The binder covers a patch of helices and loops where exposed aromatic and aliphatic side chains lie among charged ones. This surface belongs to an antitoxin Xre/MbcA/ParS-like toxin-binding domain-containing protein from Dactylosporangium. All structures and effects on binding described here come from computation, not experiment.

Target: MGASPAVADAVADDPALDDLALLDTAEQVWGPDLLAYLLGAGLDAPLAGWSAEAALADPAARTRLHCVLEVQRLFDLGSVARAWARDLHPALGFRSPASVIRTGDEHERRTVLELAERDSLKPR

Starting minibinder, 87 residues: SKLFKKLLKQLIKIFQKKAKKSKKKDKKTASELRKEALEEFKRKAEAGELEDDDGVDLSFYVGGAGDANYLALNDALHEYIQEKLAQ

Folding the sequences together gives this model.
């Protein structure tokens, strides 16, 4: 422990740094391409120029990240989470869970989490 | 529904054909190719020219670089269908 007061104040006053730590865990599970899509990267821009760090300046991207982290927690295996998120889901009108996380409102994201909880309990 | 999956397969097929041709001239971006594929898909759909072909398997897991493009095509089709239903 024992960080200086100035260092502790800087860390405590910047919630984006907490999200940056969480972002690293998400990139390991989802990969950079799918994670960029999930967090709202522009469809008309090359994904290669997109930065997850810069995207976290957007409050909407931070909200999406929290949803993404909950989905990742619910599935035991990242490969299963990725497959689930990209598949067409009947309960979402054949939108993918990824699409709903990217574009949906709070209610729609809550629905995705309910479906993830339900679907993650099924035998593999 | 079953119909939506058939339409998505047709859109993906059009995109794949355009991407293959693009390699020979000047490489177009994925965004440019998606836009062109959507426009051709719309024209064929409205003219009654879409093939009843479901040879594209949507159930395969695709890791990494292809996921965003697949999802962008899915989003574009969904938007088109919603627009048509609103008319």
């Amino acid at each position: 422990m024992g960080a200086s007061p100035a260092v502790a104040d800087a860390v405590a006053d910047d919630p984006a740094l907490d999200d940056l730590a969480l972002l690293d865990t998400a990139e390991q599970v989802w990969g950079p391409d799918l994670l960029a899509y999930l967090l709202g990267a522009g469809l008309d821009a090359p994904l290669a120029g997109w930065s997850a760090e810069a995207a976290l300046a957007d409050p909407a991207a931070r909200t999406r990240l929290h949803c993404v982290l909950e989905v990742q927690r619910l599935f035991d295996l990242g490969s299963v989470a990725r497959a689930w998120a990209r598949d067409l889901h009947p309960a979402l009108g054949f939108r993918s869970p990824a699409s709903v996380i990217r574009t949906g409102d709070e209610h729609e994201r809550r629905t995705v989490l309910e479906l993830a909880e339900r679907d993650s309990l099924k035998p593999r | 529904s079953k119909l939506f999956k058939k339409l998505l397969k047709q859109l993906i097929k059009i995109f794949q054909k355009k991407a293959k041709k693009s390699k020979k001239k000047d490489k177009k971006t994925a965004s440019e190719l998606r836009k062109e594929a959507l426009e051709e898909f719309k024209r064929k759909a409205e003219a009654g020219e879409l093939e009843d072909d479901d040879g594209v398997d949507l159930s395969f897991y695709v890791g990494g670089a292809g996921d965003a493009n697949y999802l962008a095509l899915n989003d574009a089709l969904h938007e088109y269908i919603q627009e048509k239903l609103a008319q």

At the start, binder helix 4 lies against the target's Asp33, Leu34, Tyr37, Arg86, Arg95, Ala98 and Ser99. The binder's N-terminal end touches target Leu88 and Phe94, and helix 2 reaches target Leu43 and Asp44. Each variant is built on the best design so far, called the reference.

## Variant 1: Q16K/A72M/L73I

Binder Gln16 (helix 1) and Leu73 (helix 4) have no steady target contact, while Ala72 (helix 4) grazes target Tyr37 and Leu43. Relative to the starting design, the edits make the predicted interaction stronger, and this becomes the reference.

Met72 packs against target Tyr37, plausibly because its longer nonpolar chain reaches the ring; Lys16 and Ile73 remain out of contact. The pose also shifts. Binder Arg34 now hydrogen-bonds to the backbone of target Gly93 and Phe94, and binder Lys35 meets target Leu88, while binder Ser1, Lys5 and Ser31 lose contacts. No single edit can claim the gain.

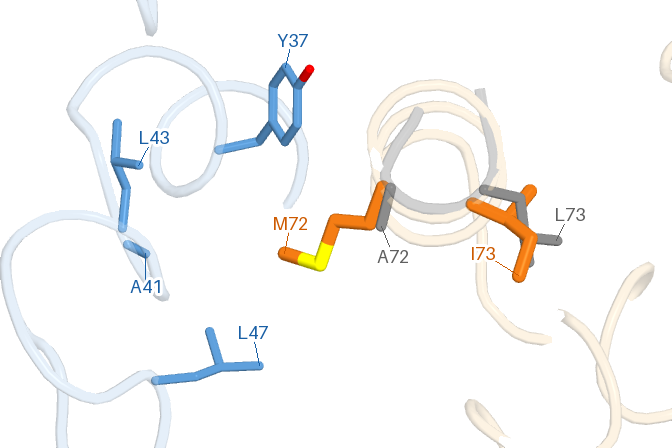
A72M/L73I near target Tyr37 and Leu43, with old side chains gray, new ones orange and target residues blue. Throughout, dashed lines are the polar contacts of just the one model drawn; the text counts only contacts that most of the models share.

## Variant 2: R34M/K35I/L71F

On binder helix 2, Arg34 bonds to the target's Gly93 and Phe94 backbone, and Lys35 rests on target Leu88 and Phe94. Binder Leu71, on helix 4, contacts target Tyr37, Arg86 and Ala98. The variant is predicted to underperform the reference badly.

No reliable pose emerges. Methionine cannot supply arginine's side-chain hydrogen bonds, and phenylalanine may crowd the leucine's site.

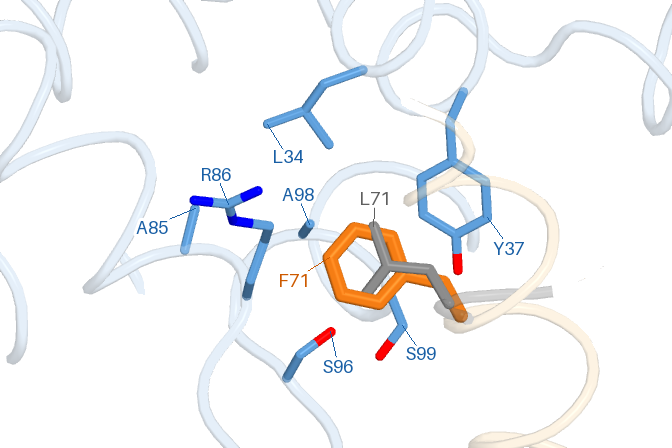
L71F among target Tyr37, Arg86 and Ala98.

## Variant 3: K25H/E83K

Neither binder Lys25, in a loop, nor Glu83, on helix 4, touches the target consistently. These edits make for a better binder in the model and are carried forward.

The new residues also stay out of contact, so the contacts do not explain the improvement.

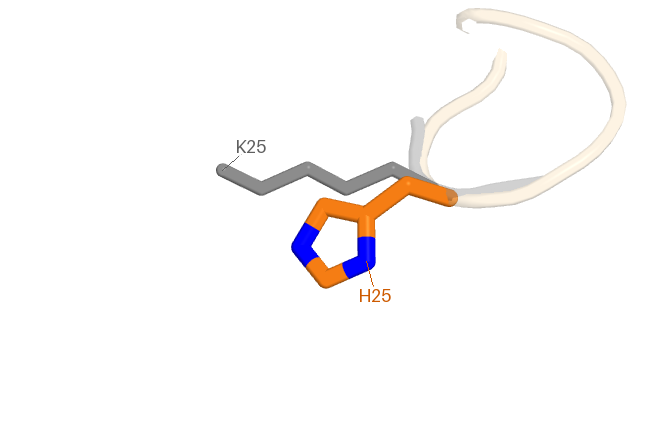
K25H, with no target residue near enough to draw.

## Variant 4: R34K/L71R

Binder Arg34 holds the backbone of target Gly93 and Phe94, and binder Leu71 lies against target Tyr37 and Arg86. Predicted affinity worsens sharply.

The model cannot place the binder with confidence. Lysine keeps the charge but lacks arginine's broad array of hydrogen-bond donors, and Arg71 would bring positive charge beside target Arg86.

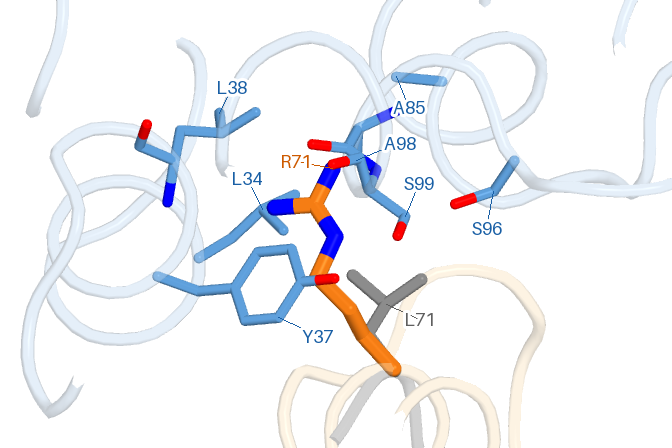
R34K/L71R laid onto the earlier pose, showing L71R near target Leu34, Tyr37 and Ala98.

## Variant 5: D67N/D75E

Both positions are on binder helix 4. Asp67 has no steady contact in this reference, while Asp75 hydrogen-bonds to target Tyr37 and Ser99. With these edits, the binder is expected to bind far more loosely.

Its placement becomes uncertain. Even conservative edits alter chemistry: asparagine removes a charge, and glutamate's extra methylene may push the carboxylate out of register with its partners.

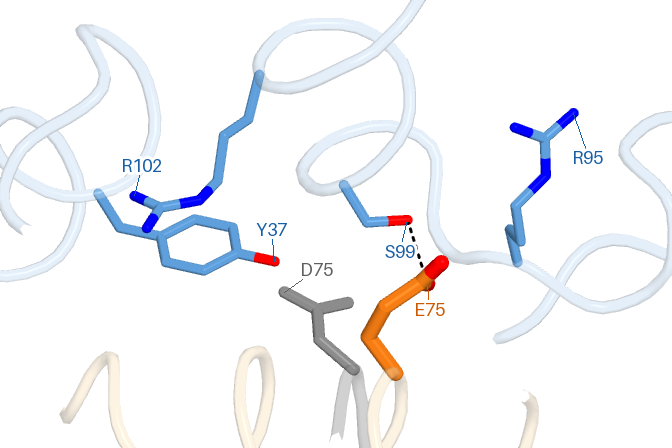
D75E near target Tyr37, Arg95 and Ser99.

## Variant 6: E32Y/L38I

On binder helix 2, Glu32 only brushes target Phe94, and Leu38 packs against target Leu88. In the model, the pair seems to favor complex formation strongly, and it becomes the reference.

Tyr32 now lies against target Phe94, Ile38 keeps the Leu88 contact, and the backbone of binder Ala68 gains a hydrogen bond to target Asp33. An aromatic ring probably suits Phe94 better than a carboxylate does, although the isoleucine may contribute too.

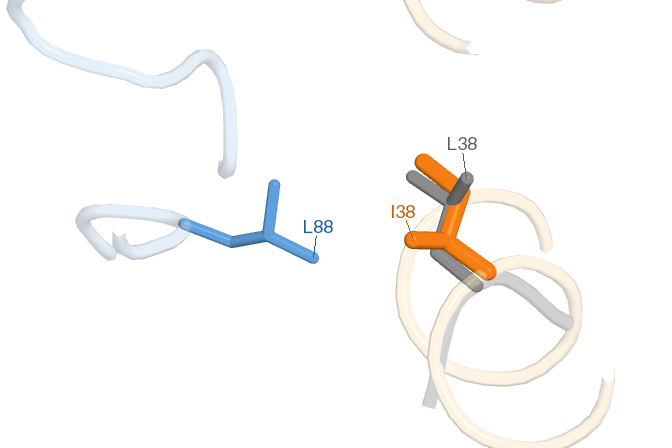
L38I beside target Leu88.

## Variant 7: D67E/M72A

In this reference, binder Asp67 forms a salt bridge with target Arg86, packs against it and Leu34, and bonds through its backbone to target Asp33. Binder Met72 rests on target Tyr37. The edits make the computed interaction much weaker.

No dependable pose is found. Glutamate may misplace the charge, while alanine gives up methionine's reach toward the ring.

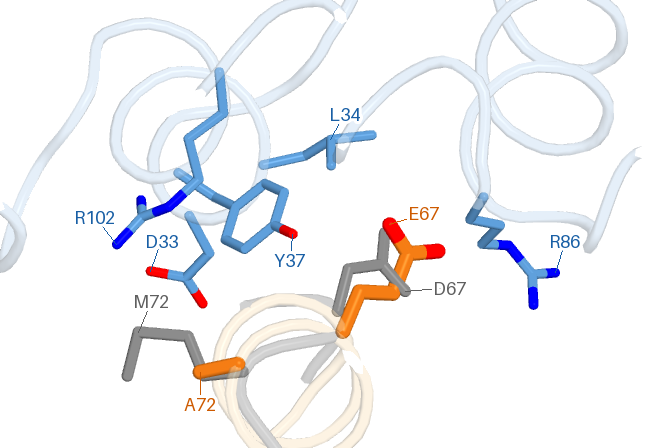
D67E/M72A near target Asp33, Tyr37 and Arg86.

## Variant 8: A65L/H78Y

Binder Ala65 (helix 3) skims target Asp33, and His78 (helix 4) packs against target Arg95. The modelled variant falls far short of the reference.

Leu65 makes no steady contact, and Tyr78 still meets Arg95. Binder Phe4 and Leu71 gain contacts with target Leu88 and Ala98, respectively, but binder Tyr32 leaves target Phe94 and binder Arg34 loses its bonds to the target backbone. The larger ring may disturb helix 2's hold on that loop.

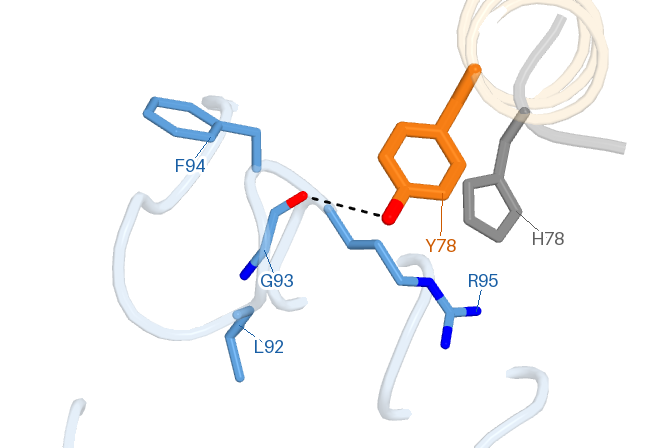
H78Y beside target Gly93, Phe94 and Arg95.

## Variant 9: K35M/D75I

Binder Lys35 lies on target Leu88 and Phe94. Binder Asp75 hydrogen-bonds to target Tyr37 and Ser99 and here also pairs with target Arg95. The edits make for a much worse predicted binder.

The complex has no trustworthy pose. Methionine could mimic lysine's nonpolar stem, but isoleucine cannot replace aspartate's polar interactions, making it the likelier cause.

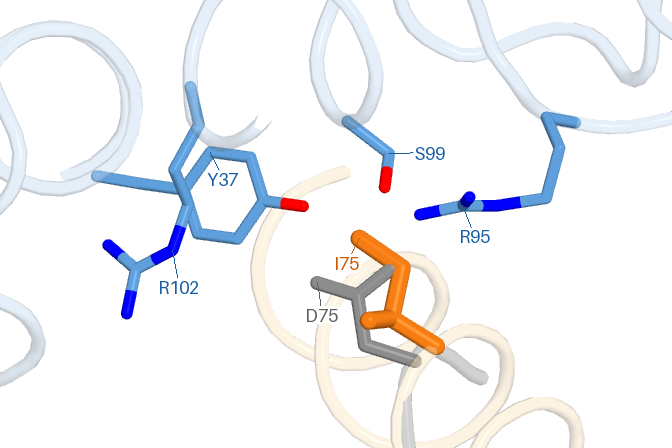
K35M/D75I laid onto the earlier pose, showing D75I near target Tyr37, Arg95 and Ser99.

## Variant 10: G66M/A68L/L71E

Binder Gly66, in a loop, grazes target Asp33, which binder Ala68 both packs against and bonds to through its backbone. Binder Leu71 contacts target Tyr37 and Arg86. Computed affinity drops steeply.

Met66 still just grazes Asp33, and Leu68 trades Asp33 for target Tyr37 and Leu47. Glu71 keeps Tyr37, forms a salt bridge with Arg86 and hydrogen-bonds to target Ser96, while binder Asp67 loses target Leu34. New polar bonds need not pay off: stripping water from a carboxylate may cost more than they return.

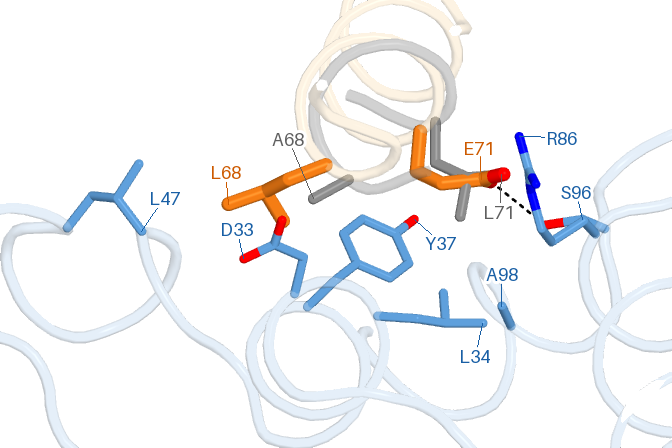
L71E/A68L among target Asp33, Tyr37, Leu47, Arg86 and Ser96.

## Variant 11: M72L/D75W

Binder Met72 and Asp75 both touch target Tyr37, with Asp75 also engaging target Ser99 and Arg95. The edited binder is predicted to hold the target far more loosely.

The model settles on no convincing pose. Tryptophan puts a bulky, uncharged ring where a small acid sat, probably disrupting the polar network.

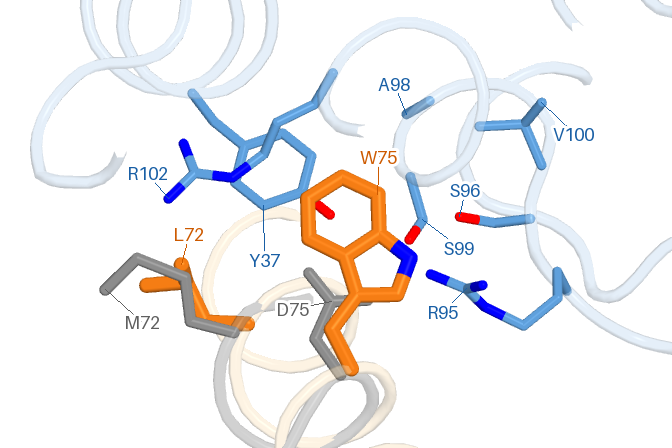
D75W/M72L laid onto the earlier pose, near target Tyr37, Arg95 and Ser99.

## Variant 12: D67G/D75E

Binder Asp67 and Asp75 form salt bridges with target Arg86 and Arg95, respectively, alongside their hydrogen bonds. The computation suggests that these edits strongly disfavor complex formation.

Gly67 scarcely reaches Arg86, and binder Ala68 loses its hold on target Asp33. Glu75 keeps the Arg95 bridge and touches target Ser99, but the hydrogen bonds to Ser99 and Tyr37 disappear. Charge alone seems insufficient at 75, though the glycine could also account for the loss.

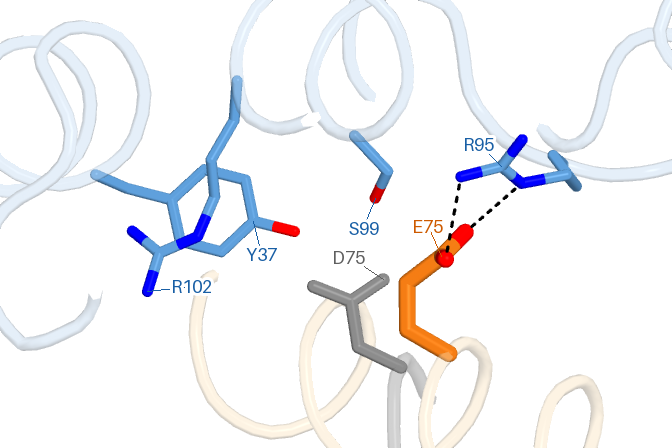
D75E beside target Tyr37, Arg95 and Ser99.

## Variant 13: R34W/K35R/A68N

Binder Arg34 bonds to the target's Gly93 and Phe94 backbone, Lys35 lies on target Leu88 and Phe94, and Ala68 meets target Asp33. The predicted interaction becomes far weaker.

Arg35 preserves the packing, and Asn68 bonds to Asp33's backbone. Trp34 rests on target Arg95 without the arginine's hydrogen bonds, a likely cost. Binder Asp75 also loses its Arg95 bridge, and binder Asp67 its contact with target Leu34.

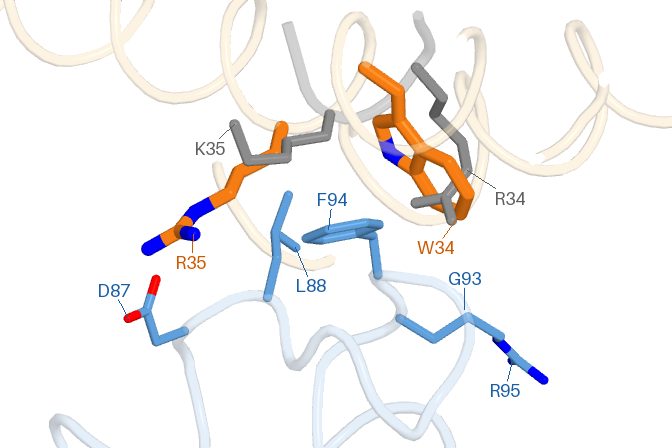
R34W/K35R near target Leu88, Gly93, Phe94 and Arg95.

## Variant 14: R34E/H78Y

Binder Arg34 grips the target backbone at Gly93 and Phe94, and binder His78 packs against neighboring Arg95. This variant is expected to trail the reference by a wide margin.

Tyr78 retains its contact, but Glu34 has no steady partner and binder Tyr32 loses Phe94. A carboxylate cannot donate hydrogen bonds to backbone carbonyls, which may help explain the result.

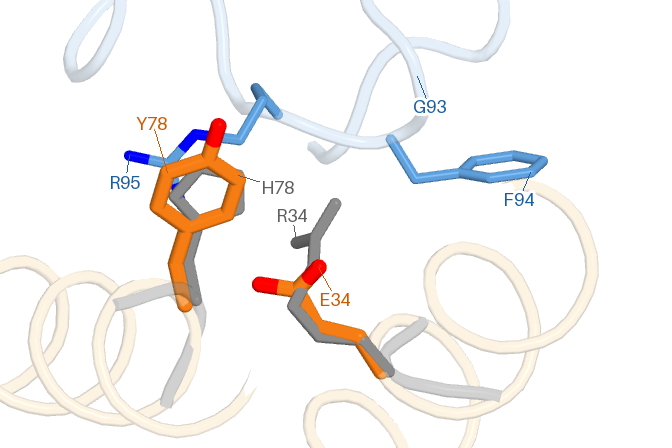
R34E/H78Y near target Gly93, Phe94 and Arg95.

## Variant 15: R34S/I38V/D67T

Binder Arg34 and Ile38 contact the target loop at Gly93, Phe94 and Leu88, while binder Asp67 engages target Asp33, Leu34 and Arg86. The edits make for a far poorer binder in the model.

No pose is predicted with confidence. Serine and valine shorten helix 2's reach and threonine cannot form a salt bridge, so both parts of the interface may suffer.

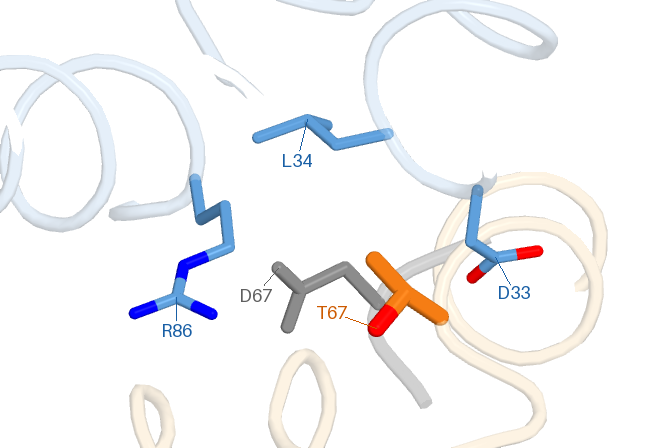
D67T near target Asp33, Leu34 and Arg86.

## Variant 16: Y32F/A68K

Binder Tyr32 packs against target Phe94, and binder Ala68 against target Asp33, to which its backbone also bonds. Predicted affinity is roughly maintained, and the reference stays.

Phe32 keeps the ring contact, suggesting that the hydroxyl is dispensable. Lys68 retains the Asp33 contacts, adds a salt bridge to it and touches target Ala36, Tyr37 and Leu47. These extra contacts bring no net gain, perhaps because ordering a flexible chain has a cost.

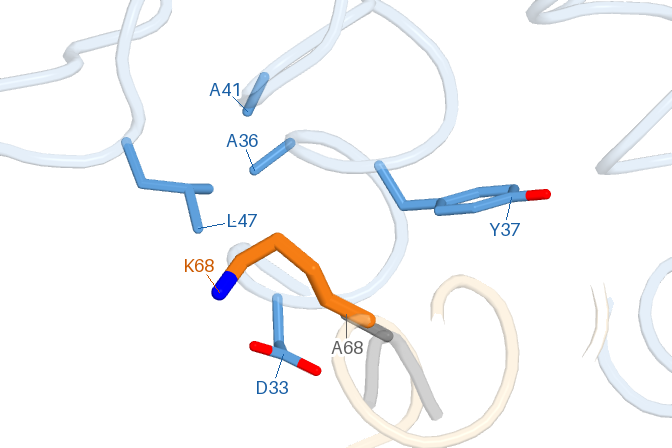
A68K among target Asp33, Ala36, Tyr37 and Leu47.

## Variant 17: S31A/M72L

Binder Ser31, on helix 2, lightly touches target Gly93 and Phe94, and binder Met72 rests on target Tyr37. With these edits, modelled binding is much looser.

Ala31 packs against Phe94 and Leu72 against Tyr37, but the pose shifts. Binder Arg34 loses its bond to Gly93, Lys35 loses Phe94, and Ile38 loses target Leu88. Either edit may have unseated helix 2.

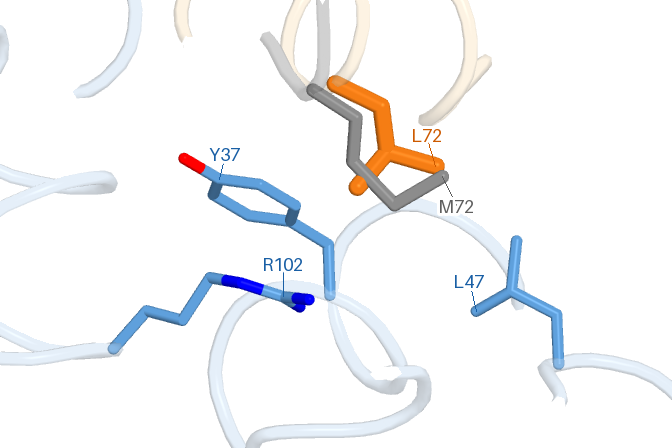
M72L near target Tyr37 and Leu47.

## Variant 18: A68R/D75P

Binder Ala68 sits against target Asp33, and binder Asp75 links target Tyr37, Ser99 and Arg95. The pair is predicted to work heavily against complex formation.

The binder has no credible placement. Proline removes the carboxylate and tends to break helices, making it the stronger suspect, since a long basic residue at 68 is tolerated in variant 16.

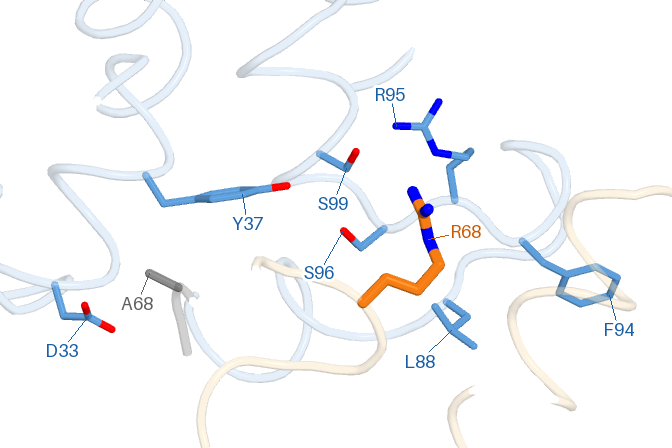
A68R/D75P laid onto the earlier pose, showing A68R near target Asp33 and Tyr37.

## What the target wants

The best design is variant 6, which carries Q16K/K25H/E32Y/L38I/A72M/L73I/E83K. It has a confidently modelled interface and is predicted to bind far better than the start.

Final sequence: SKLFKKLLKQLIKIFKKKAKKSKKHDKKTASYLRKEAIEEFKRKAEAGELEDDDGVDLSFYVGGAGDANYLMINDALHEYIQKKLAQ

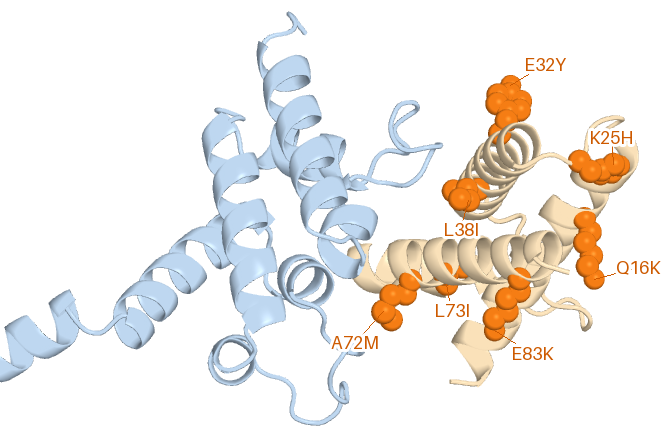
The final complex, with the target pale blue, the binder pale orange and side chains that differ from the start as orange spheres.

The predictions favor two contact regions, although every variant combines edits, so individual preferences are inferences. On binder helix 2, they favor an aromatic ring at 32 against target Phe94, and arginine at 34 to bond with the target's Gly93 and Phe94 backbone. Binder Lys35 and Ile38 supply nonpolar surface for target Leu88.

On binder helix 4, they favor aspartate at 67 for target Arg86, and at 75 for target Tyr37, Ser99 and Arg95. Between these acids, binder Leu71 and Met72 cover target Tyr37, while position 68 meets target Asp33 and accommodates alanine or, alongside Y32F, lysine. Binder His78 rests on target Arg95.

The predictions argue against replacing the binder's Arg34, Asp67 or Asp75, even with close relatives, and against charge or extra bulk at 71, a shorter side chain at 72, or tyrosine at 78. New contacts appear to help only when the existing hydrogen bonds and packing survive.